# Mutating a minibinder against a saposin B-type protein

The starting design is an 81-residue minibinder for the Saposin B-type domain-containing protein of Cuerna arida. Every structure and binding outcome here comes from computation, not measurement.

Target: MAGLTFYLVMLVLVSAQNWARAADVASLTKEIVKSLQDLDTLFPKSSATAECKDGIKDKVLMVIKDLDKCNSTKNPKTIAACVKELTDYPGKVRAYTDSLSQGCK

Starting design: QLYKLYIYEIKKGDEIINAIFDDDGNEYFLSFDKDGKPSFQSLTLEELKEKYKDYEIEKHEQEASEDAIALLRILIRLYKQ

Computed backbone of the complex, before any changes:
Amino acid sequence: MAGLTFYLVMLVLVSAQNWARAADVASLTKEIVKSLQDLDTLFPKSSATAECKDGIKDKVLMVIKDLDKCNSTKNPKTIAACVKELTDYPGKVRAYTDSLSQGCK
Amino acid sequence: QLYKLYIYEIKKGDEIINAIFDDDGNEYFLSFDKDGKPSFQSLTLEELKEKYKDYEIEKHEQEASEDAIALLRILIRLYKQ
Repeated sequence: MAGLTFYLVMLVLVSAQNWARAADVASLTKEIVKSLQDLDTLFPKSSATAECKDGIKDKVLMVIKDLDKCNSTKNPKTIAACVKELTDYPGKVRAYTDSLSQGCK
Repeated sequence: QLYKLYIYEIKKGDEIINAIFDDDGNEYFLSFDKDGKPSFQSLTLEELKEKYKDYEIEKHEQEASEDAIALLRILIRLYKQ
């Protein structure tokens, strides 16, 4: 069972050395990481329900999976799609943070 | 810009668990279920080896960028609860 679990751990850590050097992906990654750090700061202070917090965790996990995928690929078509997708994530992560602060209402 | 991480692959039959430690003295135990959902336990390396003493344990060293480390730490903090 070295499936998805092993893949996520190894891809996040190992792929960091093999991350593509496309300037747009690298720059967007830094912006998204900063946005995620803001969410991370709020998360333990939030009085939102466990269901709300679990939903936010799932969204954050998907953002991180996409970041890893986009930073690991050398395929030009995939990189172009990644730039489009990652461009939206700073705003999406801010929306996740706002939702968390309002208890997912 | 590059950080060293220690990854312990812990196996028994079909069960595989990964534990991650950094070289700054922070000890993390982050495992992923079959759906890829992380969970966290705070264990020292000695505690990990005792808890999983009947498992096969393989150590790997990996280098990671600053951004990858930041993402890993975010995951750990979110799932630490």

The binder's second helix lays L71, I74, L75 and L78 across the target's helices, flanked by salt bridges from D67 to target K30 and from R77 to target D40. Its strands meet the target's hydrophobic N-terminal stretch. Each variant mutates the baseline, the best binder so far, which changes only where stated.

## I16V+L71V

I16 touches target A2, and L71 sits against target V33, I64 and L67. The pair is predicted to be inconsequential for binding. V16 meets target L4 instead, while V71 keeps only I64, so a smaller hydrophobic side chain seems tolerable.

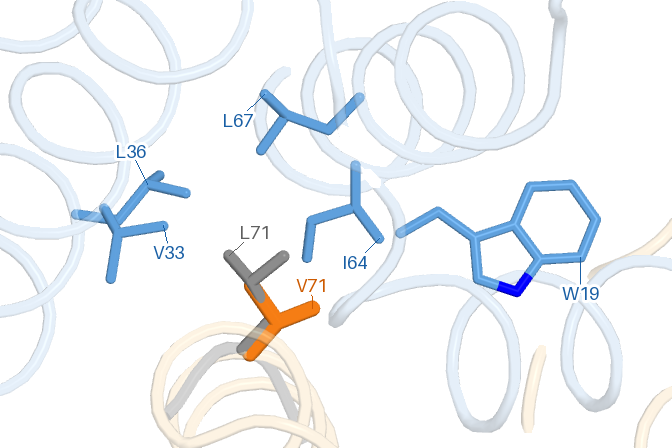
L71V near target V33, I64 and L67, with the old side chain gray, the new one orange and target residues blue. Here and below, any dashes link polar atoms that lie close in one sampled model; some don't hold up in repeat predictions, and the text doesn't count them.

## L5F+L71Y

L5 touches target L13, and L71 covers the patch around target I64. Predicted affinity stays level. F5 has no stable contact, but Y71 keeps all of leucine's partners in a shifted pose, suggesting the patch also accommodates a ring.

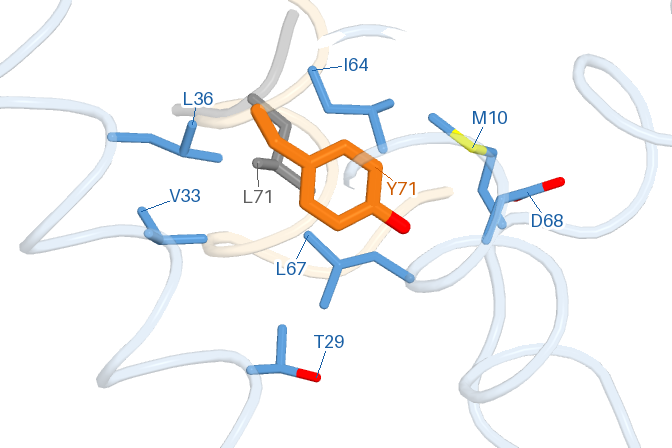
L71Y among target V33, I64 and L67.

## L72K+L78N

L72 touches target L13, while L78 lies against target F43 and V60 and makes a backbone hydrogen bond to K57. With these mutations, the binder is expected to bind far more weakly. No reliable pose emerges. Putting polar groups on hydrophobic surfaces is a plausible cause, though either mutation could be responsible.

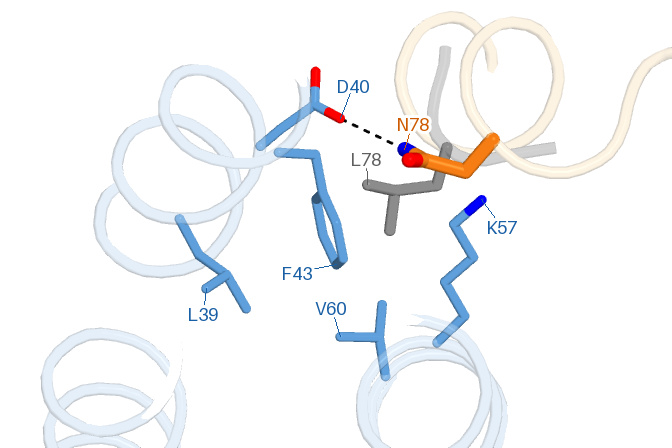
L78N with target F43, K57 and V60.

## E9K+L48F

E9 only grazes target F6, and L48 has no regular partner. Modelled binding persists essentially unchanged. The pose moves, but neither new residue engages the target, which probably explains the indifference.

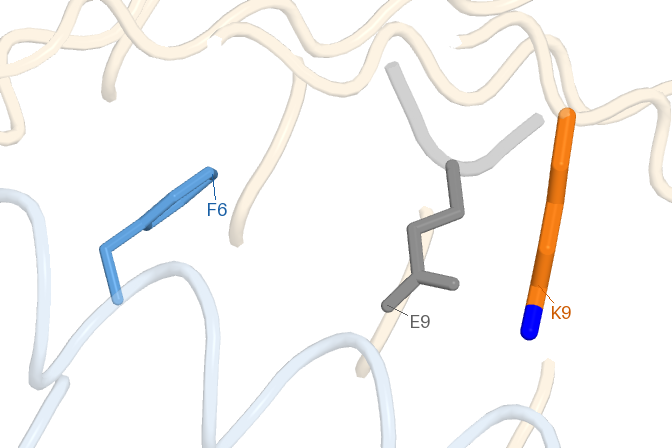
E9K beside target F6.

## R77K+L78W

R77 pairs with target D40, and L78 rests on target F43 and V60. Predicted affinity comes out even with the baseline. K77 preserves the salt bridge, while W78 keeps those hydrophobic partners and hydrogen-bonds to D40. Both seem to do the old jobs in a shifted pose.

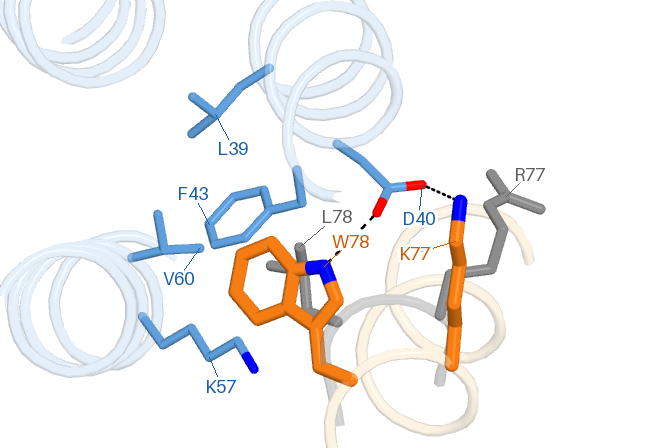
R77K+L78W with target D40, F43, K57 and V60.

## F32K+A68F

F32 contacts target T5, L8 and V9, and A68 touches target W19. The computed effect on binding is negligible. K32 disengages as the pose shifts, while F68 spreads over target L11, S15, A16 and W19. A gain may be offsetting a loss.

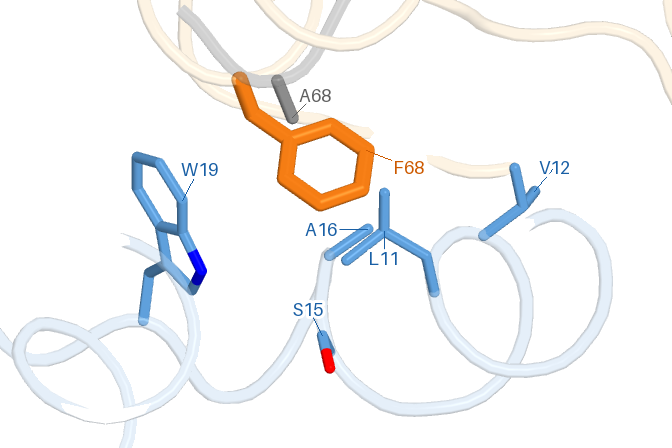
A68F against target L11, S15, A16 and W19.

## F32L+E63K

F32 sits on the target's N-terminal helix, and E63 hydrogen-bonds to target Q17. Expected affinity holds steady. In the altered pose, L32 meets target Y7 and K63 merely brushes Q17 and its neighbors. Neither original side chain looks essential.

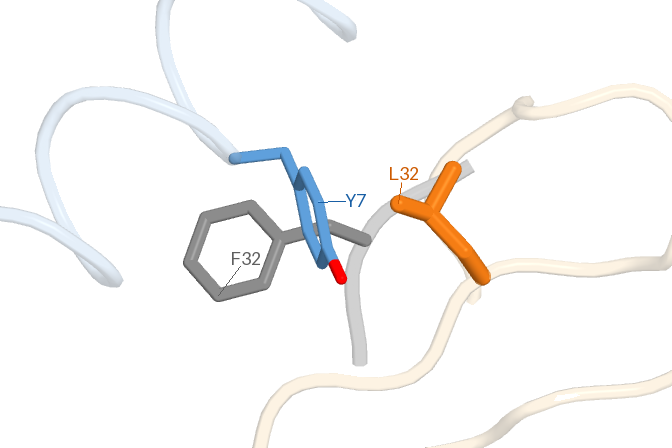
F32L near target Y7, with the old binder overlaid on the new pose.

## A68Q+A70K

A68 touches target W19, while A70 hardly reaches target V33 and Q37. This variant is predicted to bind more strongly and becomes the baseline.

Q68 keeps W19 and hydrogen-bonds to the backbone of target V14, and K70 leans on V33. Glutamine's amide suits a loop with available backbone groups, while lysine's long carbon chain can cover a hydrophobic neighbor. Binder E63 also gains a backbone hydrogen bond with target A16. The credit cannot be split between the mutations.

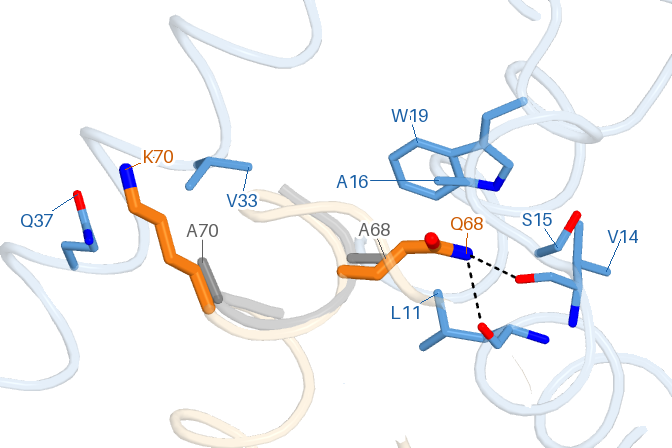
A68Q+A70K with target V14, W19, V33 and Q37.

## Q68V+I74T

Q68 bonds to the target loop at V14, and I74 contacts target L36, Q37 and D40. Modelled binding weakens sharply, leaving no trustworthy pose. Valine's side chain cannot hydrogen-bond, and threonine offers less hydrophobic surface than isoleucine, so both changes may contribute.

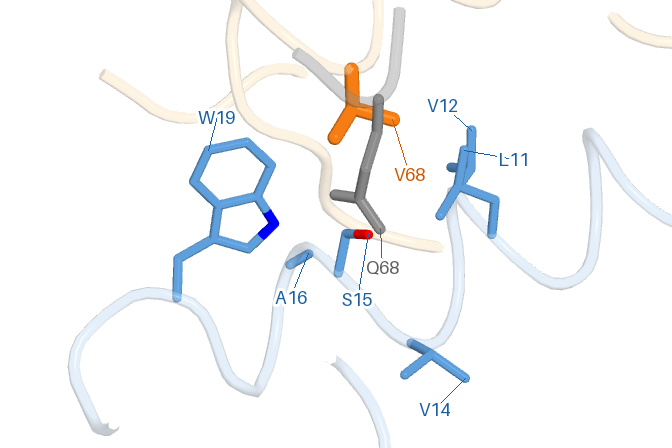
Q68V near target V14 and W19.

## D35S+R77H

D35 has no lasting target contact, and R77 forms the salt bridge to target D40. Computed affinity comes out about even. S35 stays uninvolved and H77 hydrogen-bonds to D40, suggesting that a polar partner is enough there.

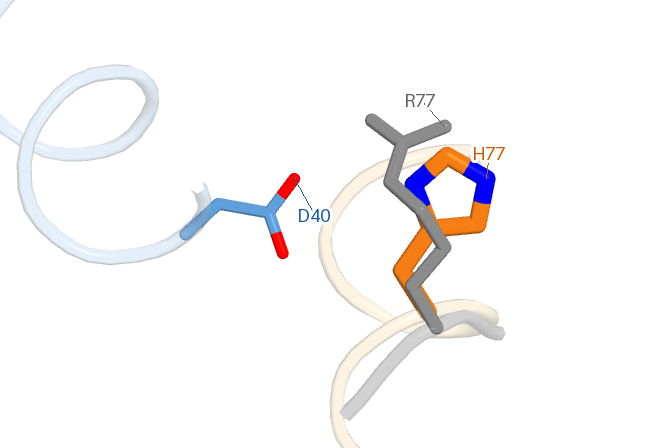
R77H beside target D40.

## Q68Y+L78Y

Q68 engages target V14 and W19, while L78 meets target F43, V60 and K57. The pair is predicted to harm binding. The pose shifts, with Y68 against target A16 and W19 and Y78 on the old patch, but both positions lose their hydrogen bonds. Large rings were tolerated at each site earlier, so these losses are a likelier explanation than bulk alone.

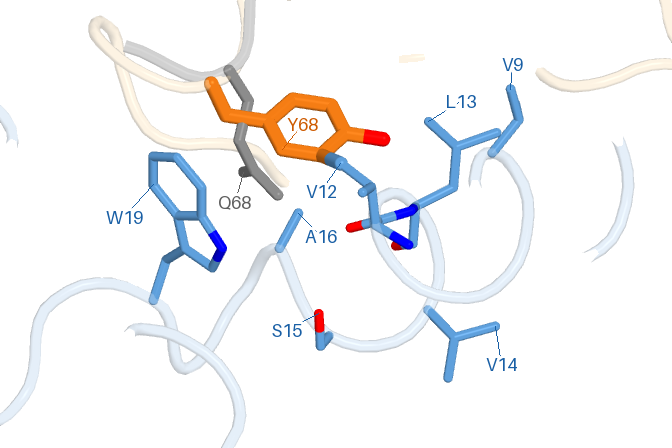
Q68Y with target V14, A16 and W19.

## S65Y+D67R

S65 skims target A16 and W19, and in this baseline D67 forms salt bridges with target R21 and K30. Predicted affinity falls steeply. Y65 touches A16 and R67 touches W19, but the salt bridges vanish, as do the bonds from binder E63 and Q68 to the target loop. A positive charge beside basic target residues is a likely problem, though Y65 may share the blame.

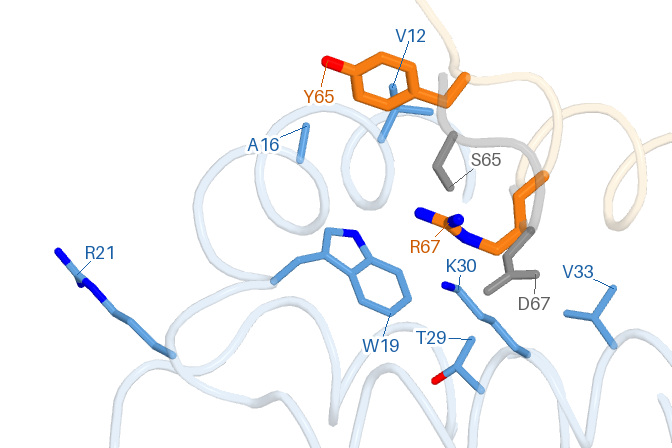
S65Y+D67R with target A16, W19, R21 and K30.

## A64L+R77P

A64 lightly touches target A16, and R77 pairs with target D40. This binder is expected to bind much more weakly. There is no dependable pose to inspect. Since lysine and histidine are tolerated at 77, proline's disruption of the helix is a reasonable suspect, but crowding by L64 remains possible.

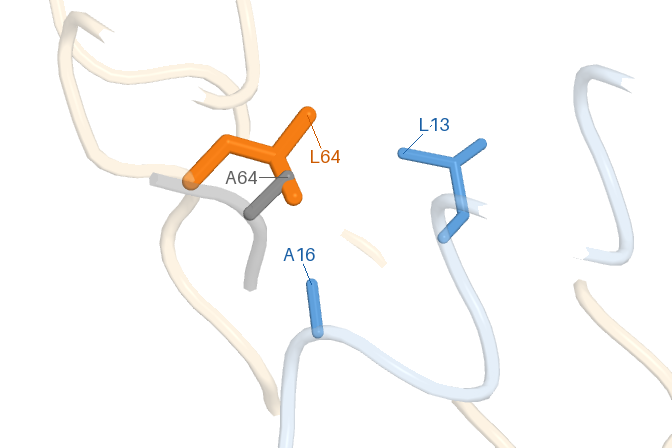
A64L near target L13 and A16.

## I16E+D33M

Neither I16 nor D33 holds a consistent target contact in the current baseline. With these mutations, predicted binding strengthens, and both are carried forward.

E16 only grazes target A2 and G3, and M33 has no stable partner, so their own contacts don't explain the gain. The pose shift may matter: binder K70 now reaches target Q37, and binder Y79 hydrogen-bonds to the backbone of target K57.

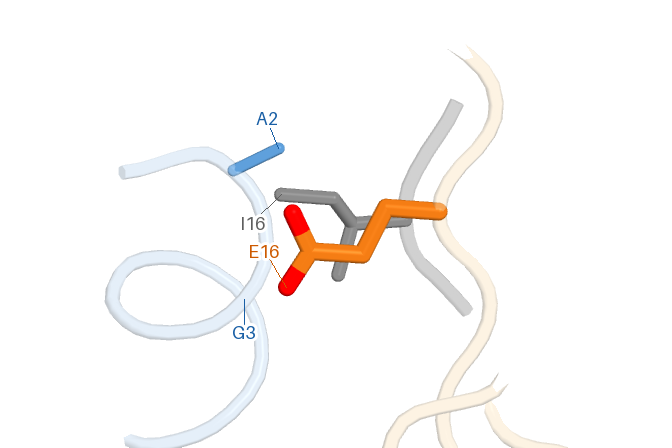
I16E near target A2 and G3, with the old binder overlaid on the new pose.

## E16N+L78M

E16 brushes target A2 and G3, and L78 covers target F43 and V60. Computed affinity comes out behind the baseline. N16 loses touch, while M78 retains leucine's contacts and adds target L39. The cost may lie elsewhere, since the shifted pose separates binder K37 from target D58, breaking a salt bridge, and binder P38 from target L61.

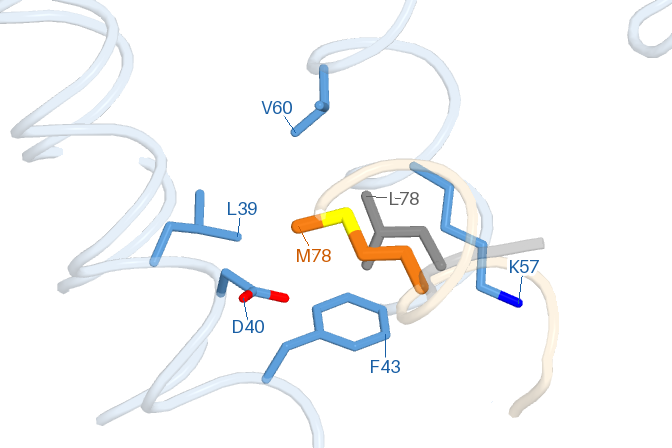
L78M with target L39, F43, K57 and V60.

## D67E+Y79F

D67 forms a salt bridge with target K30 and touches V33, while Y79 rests on target K57 and bonds to its backbone. The pair is predicted to benefit binding and joins the baseline.

E67 lies along target T29, K30 and V33, F79 contacts target K57 and L61, and binder L72 picks up target V12. Better packing may outweigh the lost salt bridge and hydrogen bond, though neither mutation is tested alone.

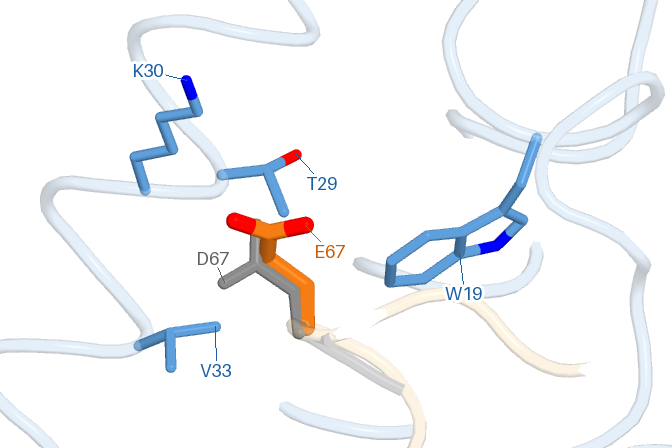
D67E against target T29, K30 and V33.

## L5I+K49L

Neither L5 nor K49 steadily touches the target in this baseline. Predicted affinity drops a long way. The new residues also lack stable contacts, yet binder K37 loses its salt bridge to target D58, and binder Q68 its bond to target V14. The effect seems indirect, and the contacts don't reveal how it arises.

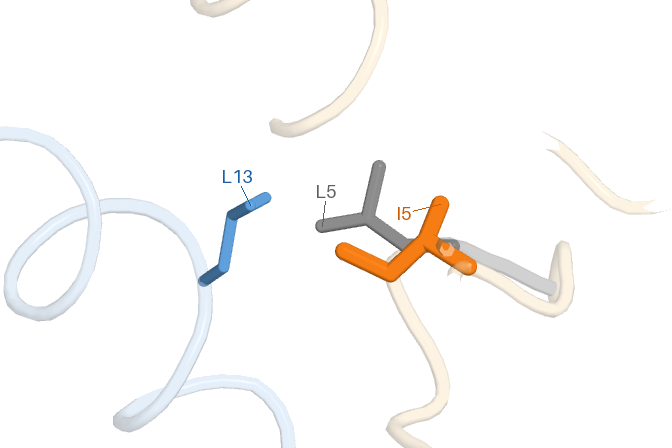
L5I with target L13.

## The final design

The best design is I16E+D33M+D67E+A68Q+A70K+Y79F. It is predicted to bind far better than the start, with a confidently modelled interface.

Final sequence: QLYKLYIYEIKKGDEEINAIFDDDGNEYFLSFMKDGKPSFQSLTLEELKEKYKDYEIEKHEQEASEEQIKLLRILIRLFKQ

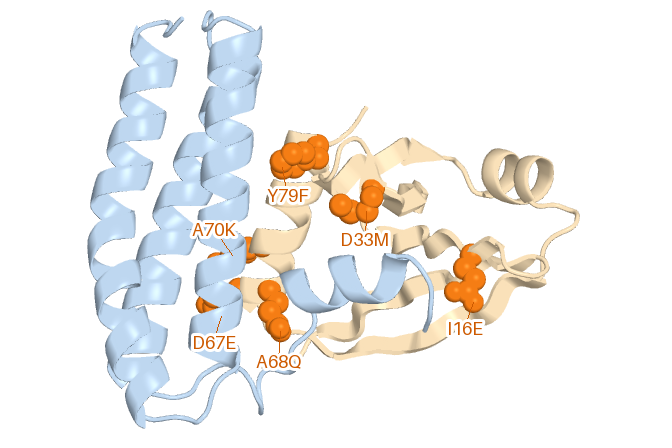
The final complex, with the target pale blue, the binder pale orange and side chains that differ from the start as orange spheres.

## What this target wants

The predictions favor an intact helix with a hydrophobic face. Binder L71, I74, L75, L78 and F79 cover target V33, L36, F43, V60, L61 and I64, while binder L72 meets target V12. Size has some latitude, with valine or tyrosine tolerated at 71 and tryptophan at 78.

Around that face, they favor glutamine at 68 to bond with the target backbone at V12 and V14, an acidic residue at 67 near target K30, lysine at 70 across target V33 and Q37, and a basic or hydrogen-bonding residue at 77 for target D40. From the strands, binder K37 pairs with target D58, P38 meets target L8 and L61, and M33 touches target L4 in the final model.

The predictions disfavor variants with polar replacements at 72, 74 and 78, arginine at 67, proline in the helix, or a lost Q68 hydrogen bond. These lessons all come from paired mutations, and L5I+K49L suggests that even positions off the interface need care.